The surface that this binder covers lies mostly on the helices of its target, a sigma factor-like helix-turn-helix DNA-binding protein from Staphylococcus gallinarum. It combines an oily, partly aromatic patch with several acidic side chains and a few small polar ones. The binder is a nanobody, a single antibody domain that reaches its target through three loops, CDR1, CDR2 and CDR3. Structures and outcomes here were all computed, and nothing was measured in a laboratory.

Target sequence: MQSEDCDFEIVTVDDTIYFNELDTLISSIANDKEYLIFWLISEGRTYEDVGKIFNLSGERIRQIFDGLLEKLP
Starting nanobody: QVQLVESGGGLVQAGGSLRLSCAASGSILIIFRMGWYRQAPGKERELVAAIRLGGSTNYADSVKGRFTISRDNAKNTVYLQMNSLKPEDTAVYYCNFNALVDYSGRYYLEHYWGKGTPVTVSS

Predicted complex (target, then binder):
């Protein structure tokens, strides 16, 4: 989960290191569209709303997000 | 339309510091990568530093430990703090933004470049 820093920020040194490492991994395996999808979903947007941005179904967005998660160690 | 405005360059003695800034104006939905590149006379443009939406950074080996990239998302601004400057850091520095933008209800991934700000480091 992103300590998404949205409603209230729970960010520590350890969390910052984790998100930086995760971001590096995602950027190495994803193209620009997949990278954006990953972080938009991680920020709490719905699959359907992100699908509207990229002209894809919410189910396709979920498949892309889940596929990226499976590639993480 | 999007415009990038760079500032902070100039002349400085070796060992000194400069802070570059680059702000985007115009309608951008999300900037997912911000970076600095440099080009010295007779050389190819090279990446200096980049920062991504998720917070990760990437630095050229020649600047690690001396330069720090940071961003202010509320201002759509990227910064490059340059410390312990050396004559070999002399170059024109360009900022670059990769962004998601809305053109008439359709979304596009676009790359924007600044016009460049010269940095000269004298010995």
């Amino acid at each position: 989960m992103q300590s998404e820093d949205c409603d209230f920020e729970i960010v520590t040194v350890d969390d910052t290191i984790y998100f930086n490492e995760l971001d590096t991994l995602i950027s190495s395996i994803a193209n620009d569209k997949e990278y954006l999808i990953f972080w938009l979903i991680s920020e709490g947007r719905t699959y359907e709303d992100v699908g509207k941005i990229f002209n894809l179904s919410g189910e396709r967005i979920r498949q892309i997000f889940d596929g990226l998660l499976e590639k993480l160690p | 339309q999007v415009q990038l405005v760079e500032s902070g360059g100039g002349l400085v003695q070796a060992g000194g510091s400069l802070r570059l800034s680059c702000a985007a104006s115009g309608s951008i939905l999300i900037i997912f990568r911000m970076g600095w590149y440099r080009q010295a006379p007779g050389k190819e443009r090279e990446l200096v530093a980049a920062i991504r939406l998720g917070g990760s950074t990437n630095y050229a080996d020649s600047v690690k430990g001396r330069f720090t990239i940071s961003r202010d998302n509320a201002k759509n601004t990227v910064y490059l703090q340059m410390n312990s400057l050396k004559p070999e850091d002399t170059a024109v520095y360009y900022c670059n933004f990769n962004a998601l933008v809305d053109y008439s209800g359709r979304y596009y991934l676009e790359h924007y470049w600044g016009k460049g700000t010269p940095v000269t480091v004298s010995s």

Residues are numbered sequentially along each chain, not by an antibody numbering scheme. In the starting design, I30 and F32 of CDR1 met the target's L36, with I30 also touching L40 and F32 also touching D32 and Y35. In CDR2, R52 lay against S27 and Y35, L53 against Y35 and W39, and S56 against N20 and D23. The CDR2 backbone added hydrogen bonds to D23 and Y35. In CDR3, L100 and Y107 touched I53, while L109 met D32 and K33.

Each design below was compared with the reference, meaning the best design so far, and replaced it only if its predicted binding was stronger. The mutations came in pairs, so an outcome belongs to the pair unless another design separates the two. The starting nanobody was the first reference.

The first design carried I to Y at position 30 in CDR1 and R to K at position 52 in CDR2. Together they were predicted to weaken binding, and the reference stayed as it was. The contacts do not show why. Y30 still lay against the target's L36 and L40, as I30 had, and gained a hydrogen bond to R45. K52 kept R52's contacts with S27 and Y35 and added a hydrogen bond to S27. A longer list of contacts is no guarantee of a better prediction.

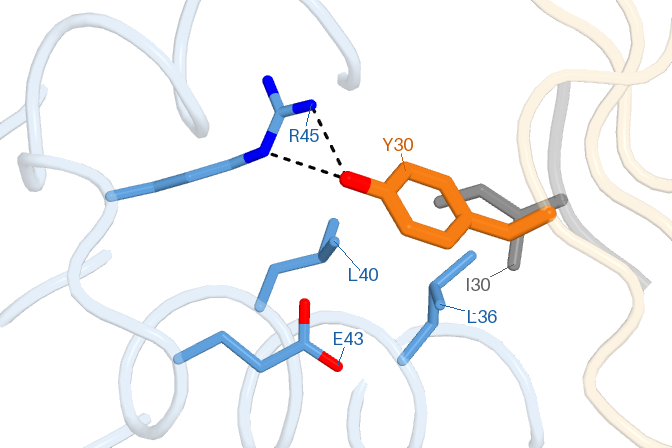
Close-up of I to Y at position 30, with the old side chain in gray, the new one in orange and the target's L36, L40, E43 and R45 in blue. These views use one predicted model apiece and draw its polar contacts as dashes; the text goes by what most predictions agree on, which may be fewer bonds.

The next design combined I to Y at position 30 with S to A at position 56 in CDR2. Predicted binding was far weaker, so the reference was kept. In the reference, S56 touched the target's N20 and D23 and hydrogen-bonded to D23 through both its backbone and its side chain. Alanine has no hydroxyl, so losing the side-chain bond may have contributed. The model gave no reliable placement for this design, however, so its new contacts cannot be read, nor can the share owed to Y30.

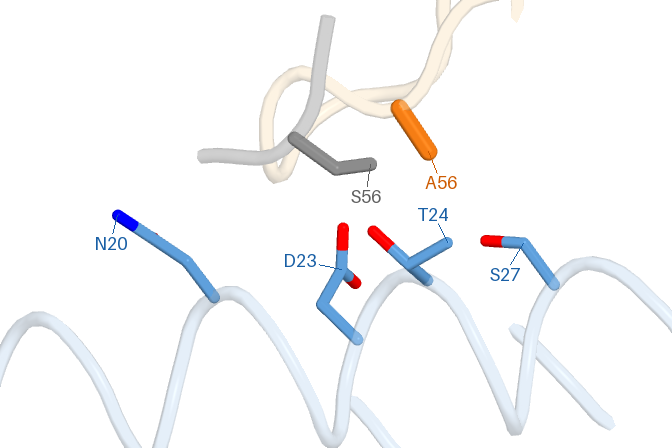
Close-up of S to A at position 56, with the target's N20, D23, T24 and S27.

Then came G to N at position 54 in CDR2 with L to F at position 109 in CDR3. The pair was computed to be strongly unfavorable, and the reference did not change. G54 had offered only its backbone, which hydrogen-bonded to the target's D23 and Y35. L109 had rested against D32 and K33. With no trustworthy pose for the new design, the contacts cannot say whether N54, F109 or both did the harm.

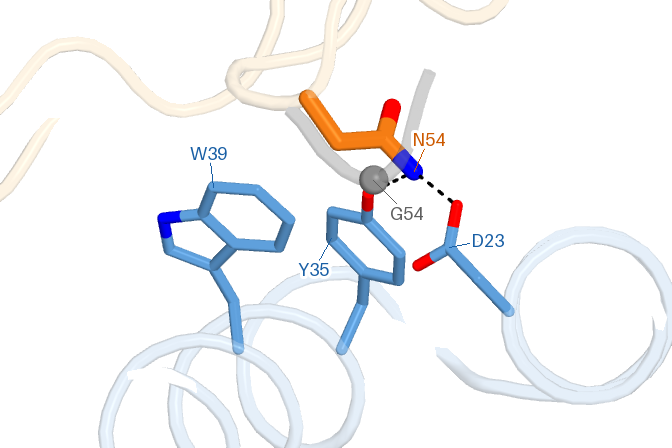
Close-up of G to N at position 54, with the target's D23, Y35 and W39.

Another design paired G to N at position 55 with S to A at position 56, neighbors in CDR2. Predicted affinity decreased, and the reference remained in place. N55 kept the backbone hydrogen bond to the target's D23 that G55 had made. A56 kept its own backbone bond to D23 but lost the side-chain bond to D23 and the contact with N20. R52 gained a hydrogen bond to S27. The missing hydroxyl at position 56 is a plausible cause of the decline, though the pairing leaves that unproven.

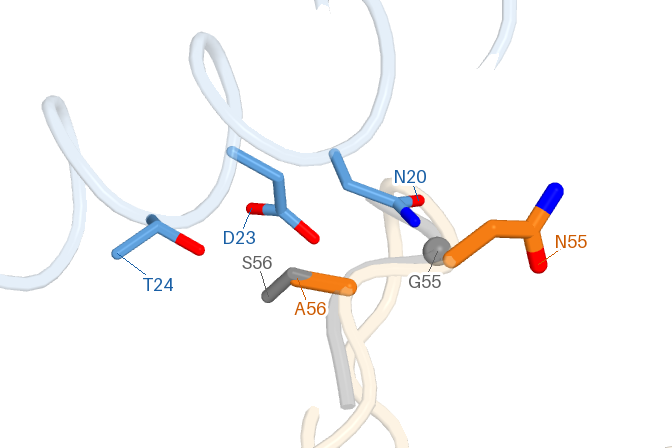
Close-up of S to A at position 56 and G to N at position 55, with the target's N20, D23 and T24.

The following design had I to Y at position 30 and R to H at position 52. It was predicted to be harmful, and its mutations were not carried forward. Y30 touched the target's W39 and L40 and hydrogen-bonded to R45, but no longer met L36. H52 kept R52's contacts with S27 and Y35, and the binder's H111 gained a hydrogen bond to D32. Against those gains, L53 lost both its backbone bond to Y35 and its contact with that residue, and G54 lost its backbone bond to D23. This weakened hold by CDR2 probably mattered, although neither mutation can be blamed alone.

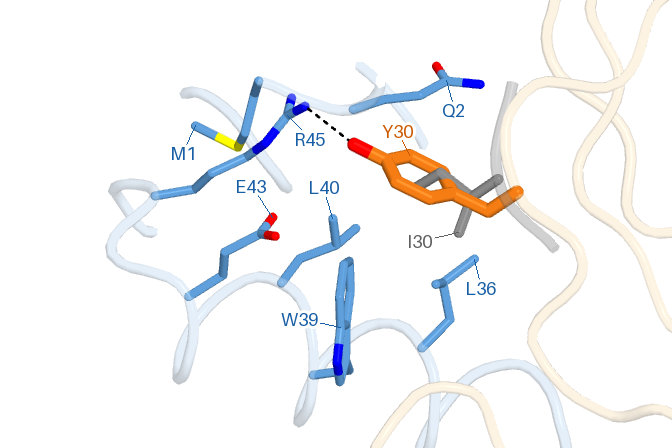
Close-up of I to Y at position 30, with the target's M1, Q2, L36, W39, L40, E43 and R45.

Next, R to K at position 52 was joined with G to Y at position 54. Predicted binding was stronger, so this design became the new reference, carrying K52 and Y54. Where G54 had offered only backbone, Y54 lay against the target's F19, D23 and W39 and hydrogen-bonded to E43 through its side chain. Its backbone kept the bond to D23 but gave up the one to Y35. K52 held S27 and Y35 and added a hydrogen bond to S27, while the side chain of S56 exchanged its bond to D23 for one to T24. An aromatic ring with a polar end suits a site that is part aromatic and part acidic, which likely helped.

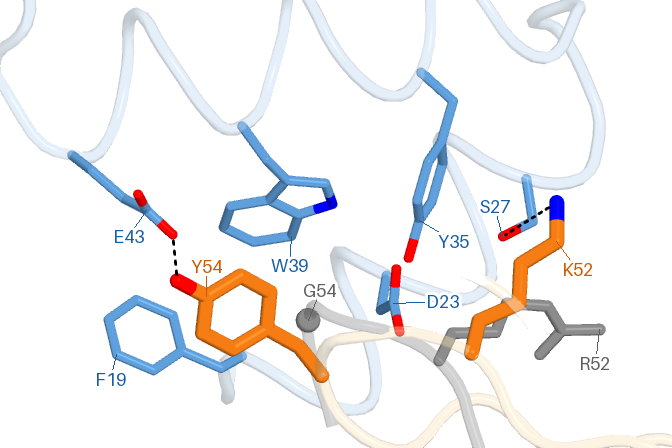
Close-up of G to Y at position 54 and R to K at position 52, with the target's F19, D23, S27, Y35, W39 and E43.

On that background, L to S at position 29 was combined with I to Y at position 30, both in CDR1. The pair was predicted to strengthen binding, and S29 and Y30 joined the reference. Position 29 had no steady contact with the target before or after. I30 had touched only L36 in this reference, whereas Y30 reached L36, L40 and E43 and hydrogen-bonded to E43. Y54 also gained a backbone bond to N20, while K52 lost its hydrogen bond to S27 and S56 its bond to T24. Tyrosine's mix of ring and hydroxyl may explain the gain, but the same mutation had come with poorer predictions in other pairings, so its value seems to depend on its surroundings.

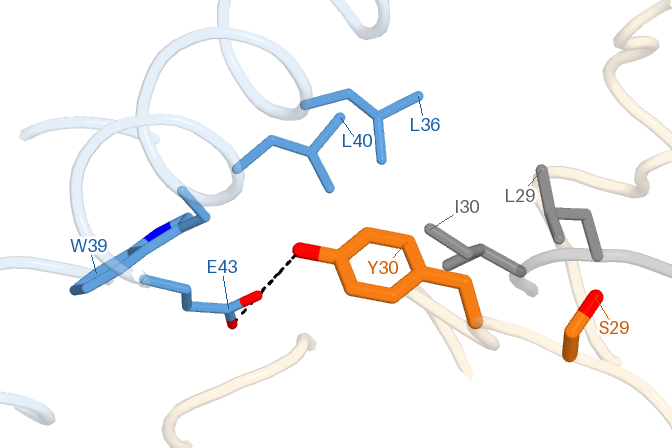
Close-up of I to Y at position 30 and L to S at position 29, with the target's L36, W39, L40 and E43.

The next design changed Y to T at position 30 and F to N at position 32, again in CDR1. It was computed to be highly unfavorable, and the reference stood. T30 merely grazed the target's L36, having lost Y30's contacts with L40 and E43 and the hydrogen bond to E43. N32 still touched Y35 and L36, and its side chain hydrogen-bonded to the backbone of D32. In CDR2, Y54 and G55 each lost a backbone bond to N20. Replacing two aromatic rings with small polar side chains probably stripped away too much nonpolar contact.

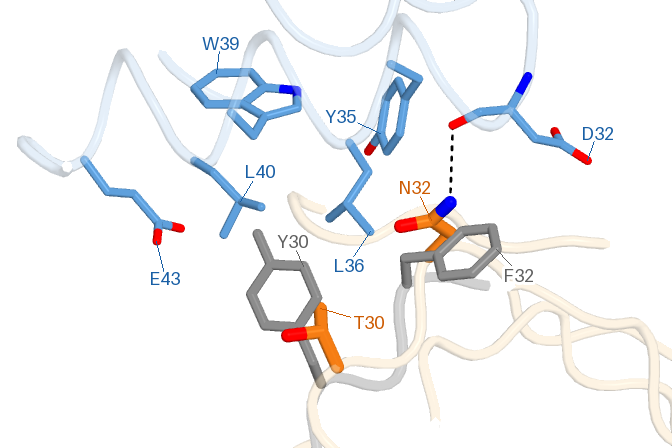
Close-up of F to N at position 32 and Y to T at position 30, with the target's D32, Y35, L36, W39, L40 and E43.

After that, Y to N at position 54 was tried with Y to F at position 107 in CDR3. Predicted affinity decreased sharply, leaving the reference untouched. Y54 had lain against the target's F19, D23 and W39, bonded to E43 through its side chain, and bonded to N20 and D23 through its backbone. Asparagine has no ring to place against F19 and W39, a likely part of the loss. Y107 had touched I53, and phenylalanine would remove only its hydroxyl. No dependable pose emerged to show what either new residue did.

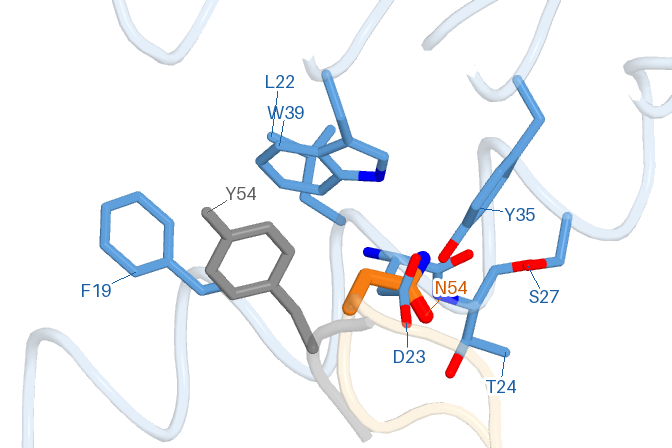
Close-up of Y to N at position 54, laid onto the earlier design's pose, with the target's F19, L22, D23, T24, S27, Y35 and W39.

A further design took L to A at position 53 in CDR2 and Y to H at position 107. Its predicted binding was much weaker, and neither mutation was kept. L53 had rested against the target's Y35 and W39, with its backbone hydrogen-bonded to Y35. Alanine is much smaller, so it would be expected to fill less of the space beside those two rings. Y107 had touched I53, where histidine is more polar. The placement was too uncertain to divide the loss between them.

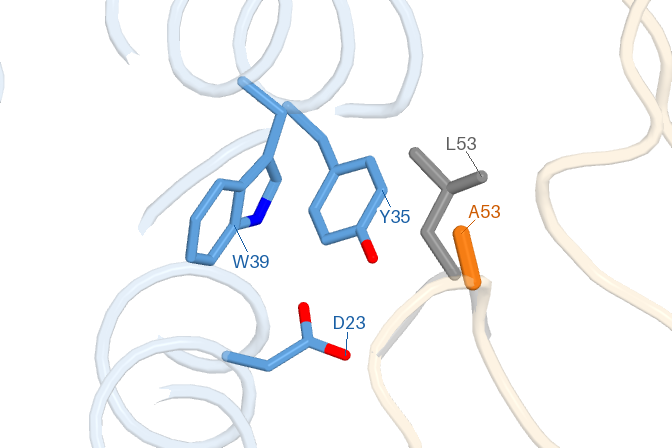
Close-up of L to A at position 53, with the target's D23, Y35 and W39.

S to G at position 56 and L to S at position 109 made up the next design. They were predicted to be very harmful, and the reference was retained. S56 had touched the target's D23 and T24, hydrogen-bonding to D23 through its backbone and to S27 through its side chain. Glycine has no side chain to make that second bond, which may be part of the answer. L109 had only skimmed L36 in this reference, so its contact offers little explanation, and the new design had no trusted pose.

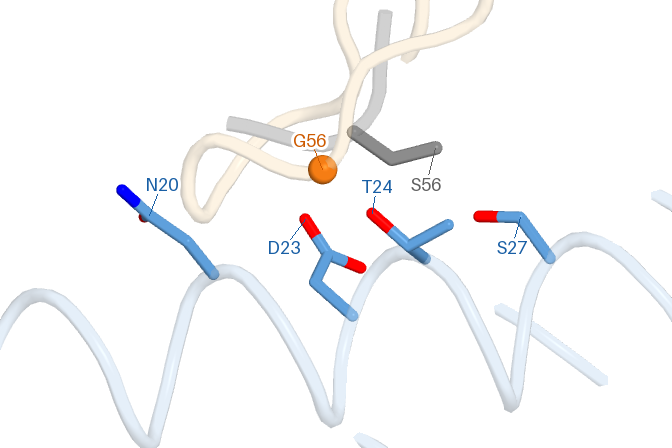
Close-up of S to G at position 56, with the target's N20, D23, T24 and S27.

Then K to R at position 52 was set beside Y to N at position 54. This design, too, was predicted to weaken binding greatly, and it was set aside. K52 had lain against the target's S27 and Y35, as R52 had in the starting nanobody, and arginine keeps the positive charge. The loss of Y54's ring beside F19 and W39, and of its side-chain bond to E43, therefore looks the likelier problem. That remains an inference, because the new pose was unreliable.

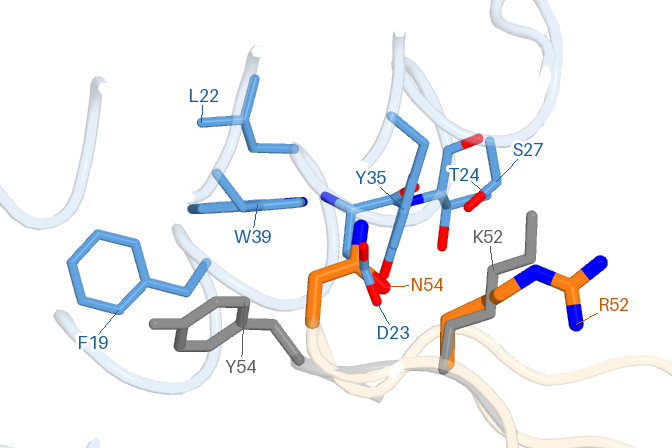
Close-up of Y to N at position 54 and K to R at position 52, laid onto the earlier design's pose, with the target's F19, L22, D23, T24, S27, Y35 and W39.

Another design brought G to N at position 55 together with N to D at position 98 in CDR3. Predicted affinity increased, and N55 and D98 were carried into the reference. Neither new side chain made a direct contact that accounts for this. N55 kept the backbone hydrogen bonds to the target's N20 and D23 that G55 had made, and position 98 had no steady contact before or after. The gains appeared elsewhere: the binder's R33 formed a salt bridge with D32, and S56 hydrogen-bonded to D23 through its side chain. Those may underlie the improvement, but the contacts do not show how the mutations produced them.

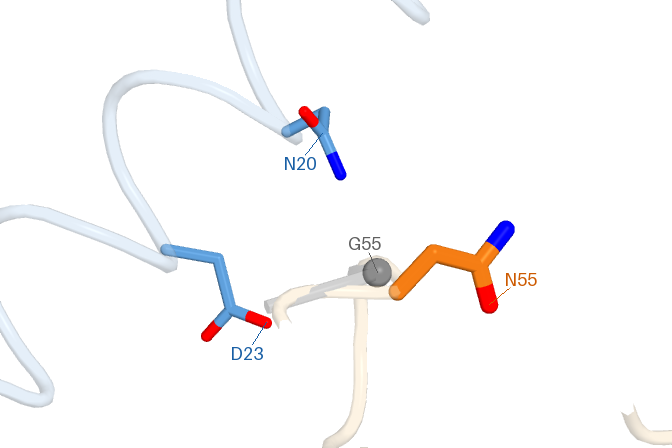
Close-up of G to N at position 55, with the target's N20 and D23.

The next pair was Y to K at position 54 and S to H at position 56. It was computed to be severely unfavorable, so the reference held. A lysine might seem suited to the target's acidic D23 and E43, but it has no aromatic ring to set against F19 and W39. At position 56, histidine is much bulkier than the serine that had hydrogen-bonded to D23 and S27. Either change could have hurt, and the model settled on no clear pose to decide between them.

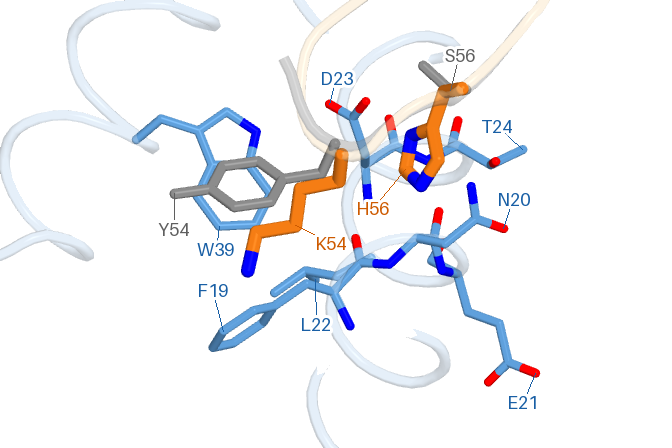
Close-up of Y to K at position 54 and S to H at position 56, laid onto the earlier design's pose, with the target's F19, N20, E21, L22, D23, T24 and W39.

Y to N at position 54 and Y to F at position 107 then returned as a pair, this time on the updated reference. Predicted binding was again far weaker, and the reference was unchanged. Y54 still touched the target's F19, D23 and W39 and bonded to E43, while Y107 still met I53. Asparagine's lack of a ring remains a reasonable explanation. Repeating the pair on a new background supports the pattern, but does not separate the two mutations, and the pose was once more unreliable.

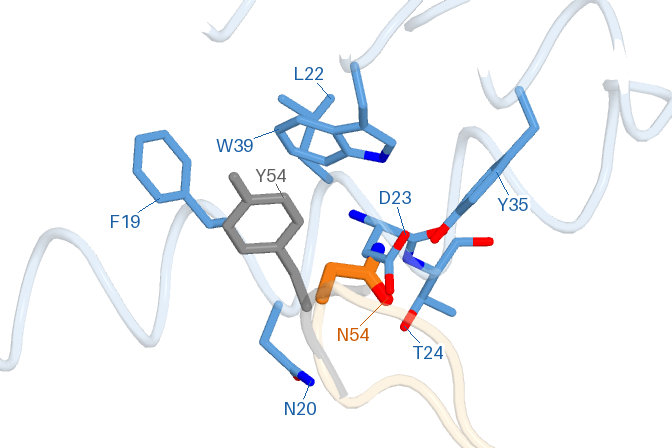
Close-up of Y to N at position 54, laid onto the earlier design's pose, with the target's F19, N20, L22, D23, T24, Y35 and W39.

The design after it held R to S at position 33 in CDR1 and Y to I at position 54. The two were predicted to be strongly harmful together, and neither was adopted. R33 had formed the salt bridge with the target's D32, which an uncharged serine cannot do. Isoleucine is nonpolar, like part of Y54's surroundings, but it cannot make the side-chain hydrogen bond to E43. Both losses are plausible causes, and no firm pose was available to weigh them.

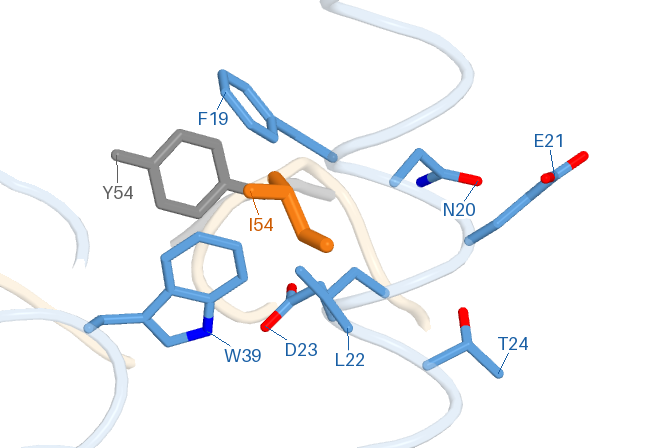
Close-up of Y to I at position 54, laid onto the earlier design's pose, with the target's F19, N20, E21, L22, D23, T24 and W39.

One more design carried F to L at position 32 and Y to K at position 54. Predicted affinity fell steeply, and the reference was not replaced. F32 had lain against the target's D32, Y35 and L36. Leucine is still nonpolar but not aromatic, and lysine at position 54 is not aromatic either. Losing both rings is a plausible reason for the result, though the absence of a confident placement keeps their shares unknown.

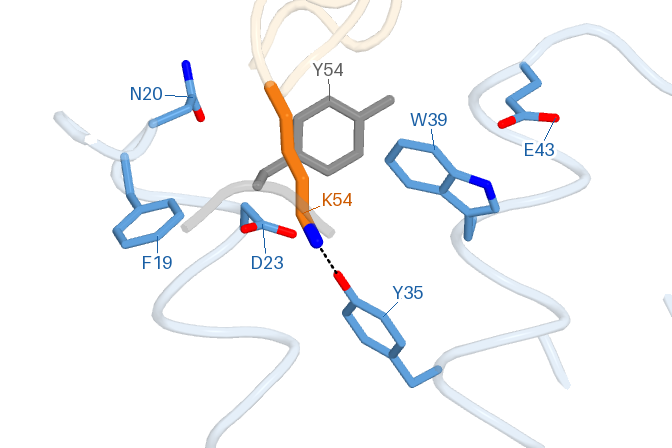
Close-up of Y to K at position 54, with the target's F19, N20, D23, Y35, W39 and E43.

That left the reference with S29, Y30, K52, Y54, N55 and D98 as the best design overall. Its predicted binding was far stronger than that of the starting nanobody, and its modelled interface was confident.

Final nanobody: QVQLVESGGGLVQAGGSLRLSCAASGSISYIFRMGWYRQAPGKERELVAAIKLYNSTNYADSVKGRFTISRDNAKNTVYLQMNSLKPEDTAVYYCNFDALVDYSGRYYLEHYWGKGTPVTVSS

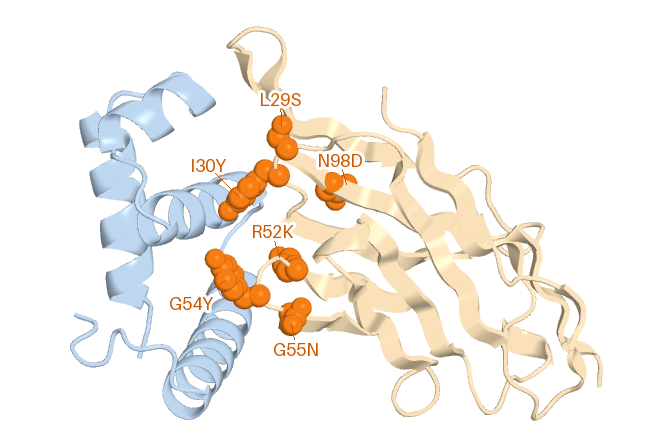
The whole final complex, with the target in pale blue, the binder in pale orange and the side chains that differ from the start shown as orange spheres.

What this target wants from a binder, as far as the predictions go, is a CDR2 that holds the helices closely, supported by aromatic residues in CDR1. Position 54 had the most consistent pattern. The predictions favored tyrosine, which met the target's F19 and W39 and bonded to E43, while asparagine, lysine and isoleucine all appeared in much weaker designs. Every one of those had a partner mutation, so the lesson is strong but not isolated.

At position 56, the predictions favored serine, small and able to hydrogen-bond near D23 and S27. Alanine, glycine and histidine all came with losses, again in pairs. Leucine at position 53 suited Y35 and W39, and the one design that cut it to alanine did poorly. Position 52 had lysine in the best design, but the starting arginine made similar contacts, so a clear preference was not shown. Position 55 worked mainly through its backbone, and asparagine there appeared in one weaker and one stronger design.

In CDR1, an aromatic residue at position 32 was favored beside Y35 and L36. Tyrosine at position 30 could reach L36, L40 and E43, but it helped only in some company. Arginine at position 33 offered a charge match for D32. In CDR3, tyrosine at position 107 was the safer choice beside I53, though its own contribution was never separated, and L100, which touched the same residue, was never varied. The predictions advise against trading the rings at positions 32 and 54 for smaller or non-aromatic side chains, against removing the serine at position 56, and against judging a mutation by its contact count alone.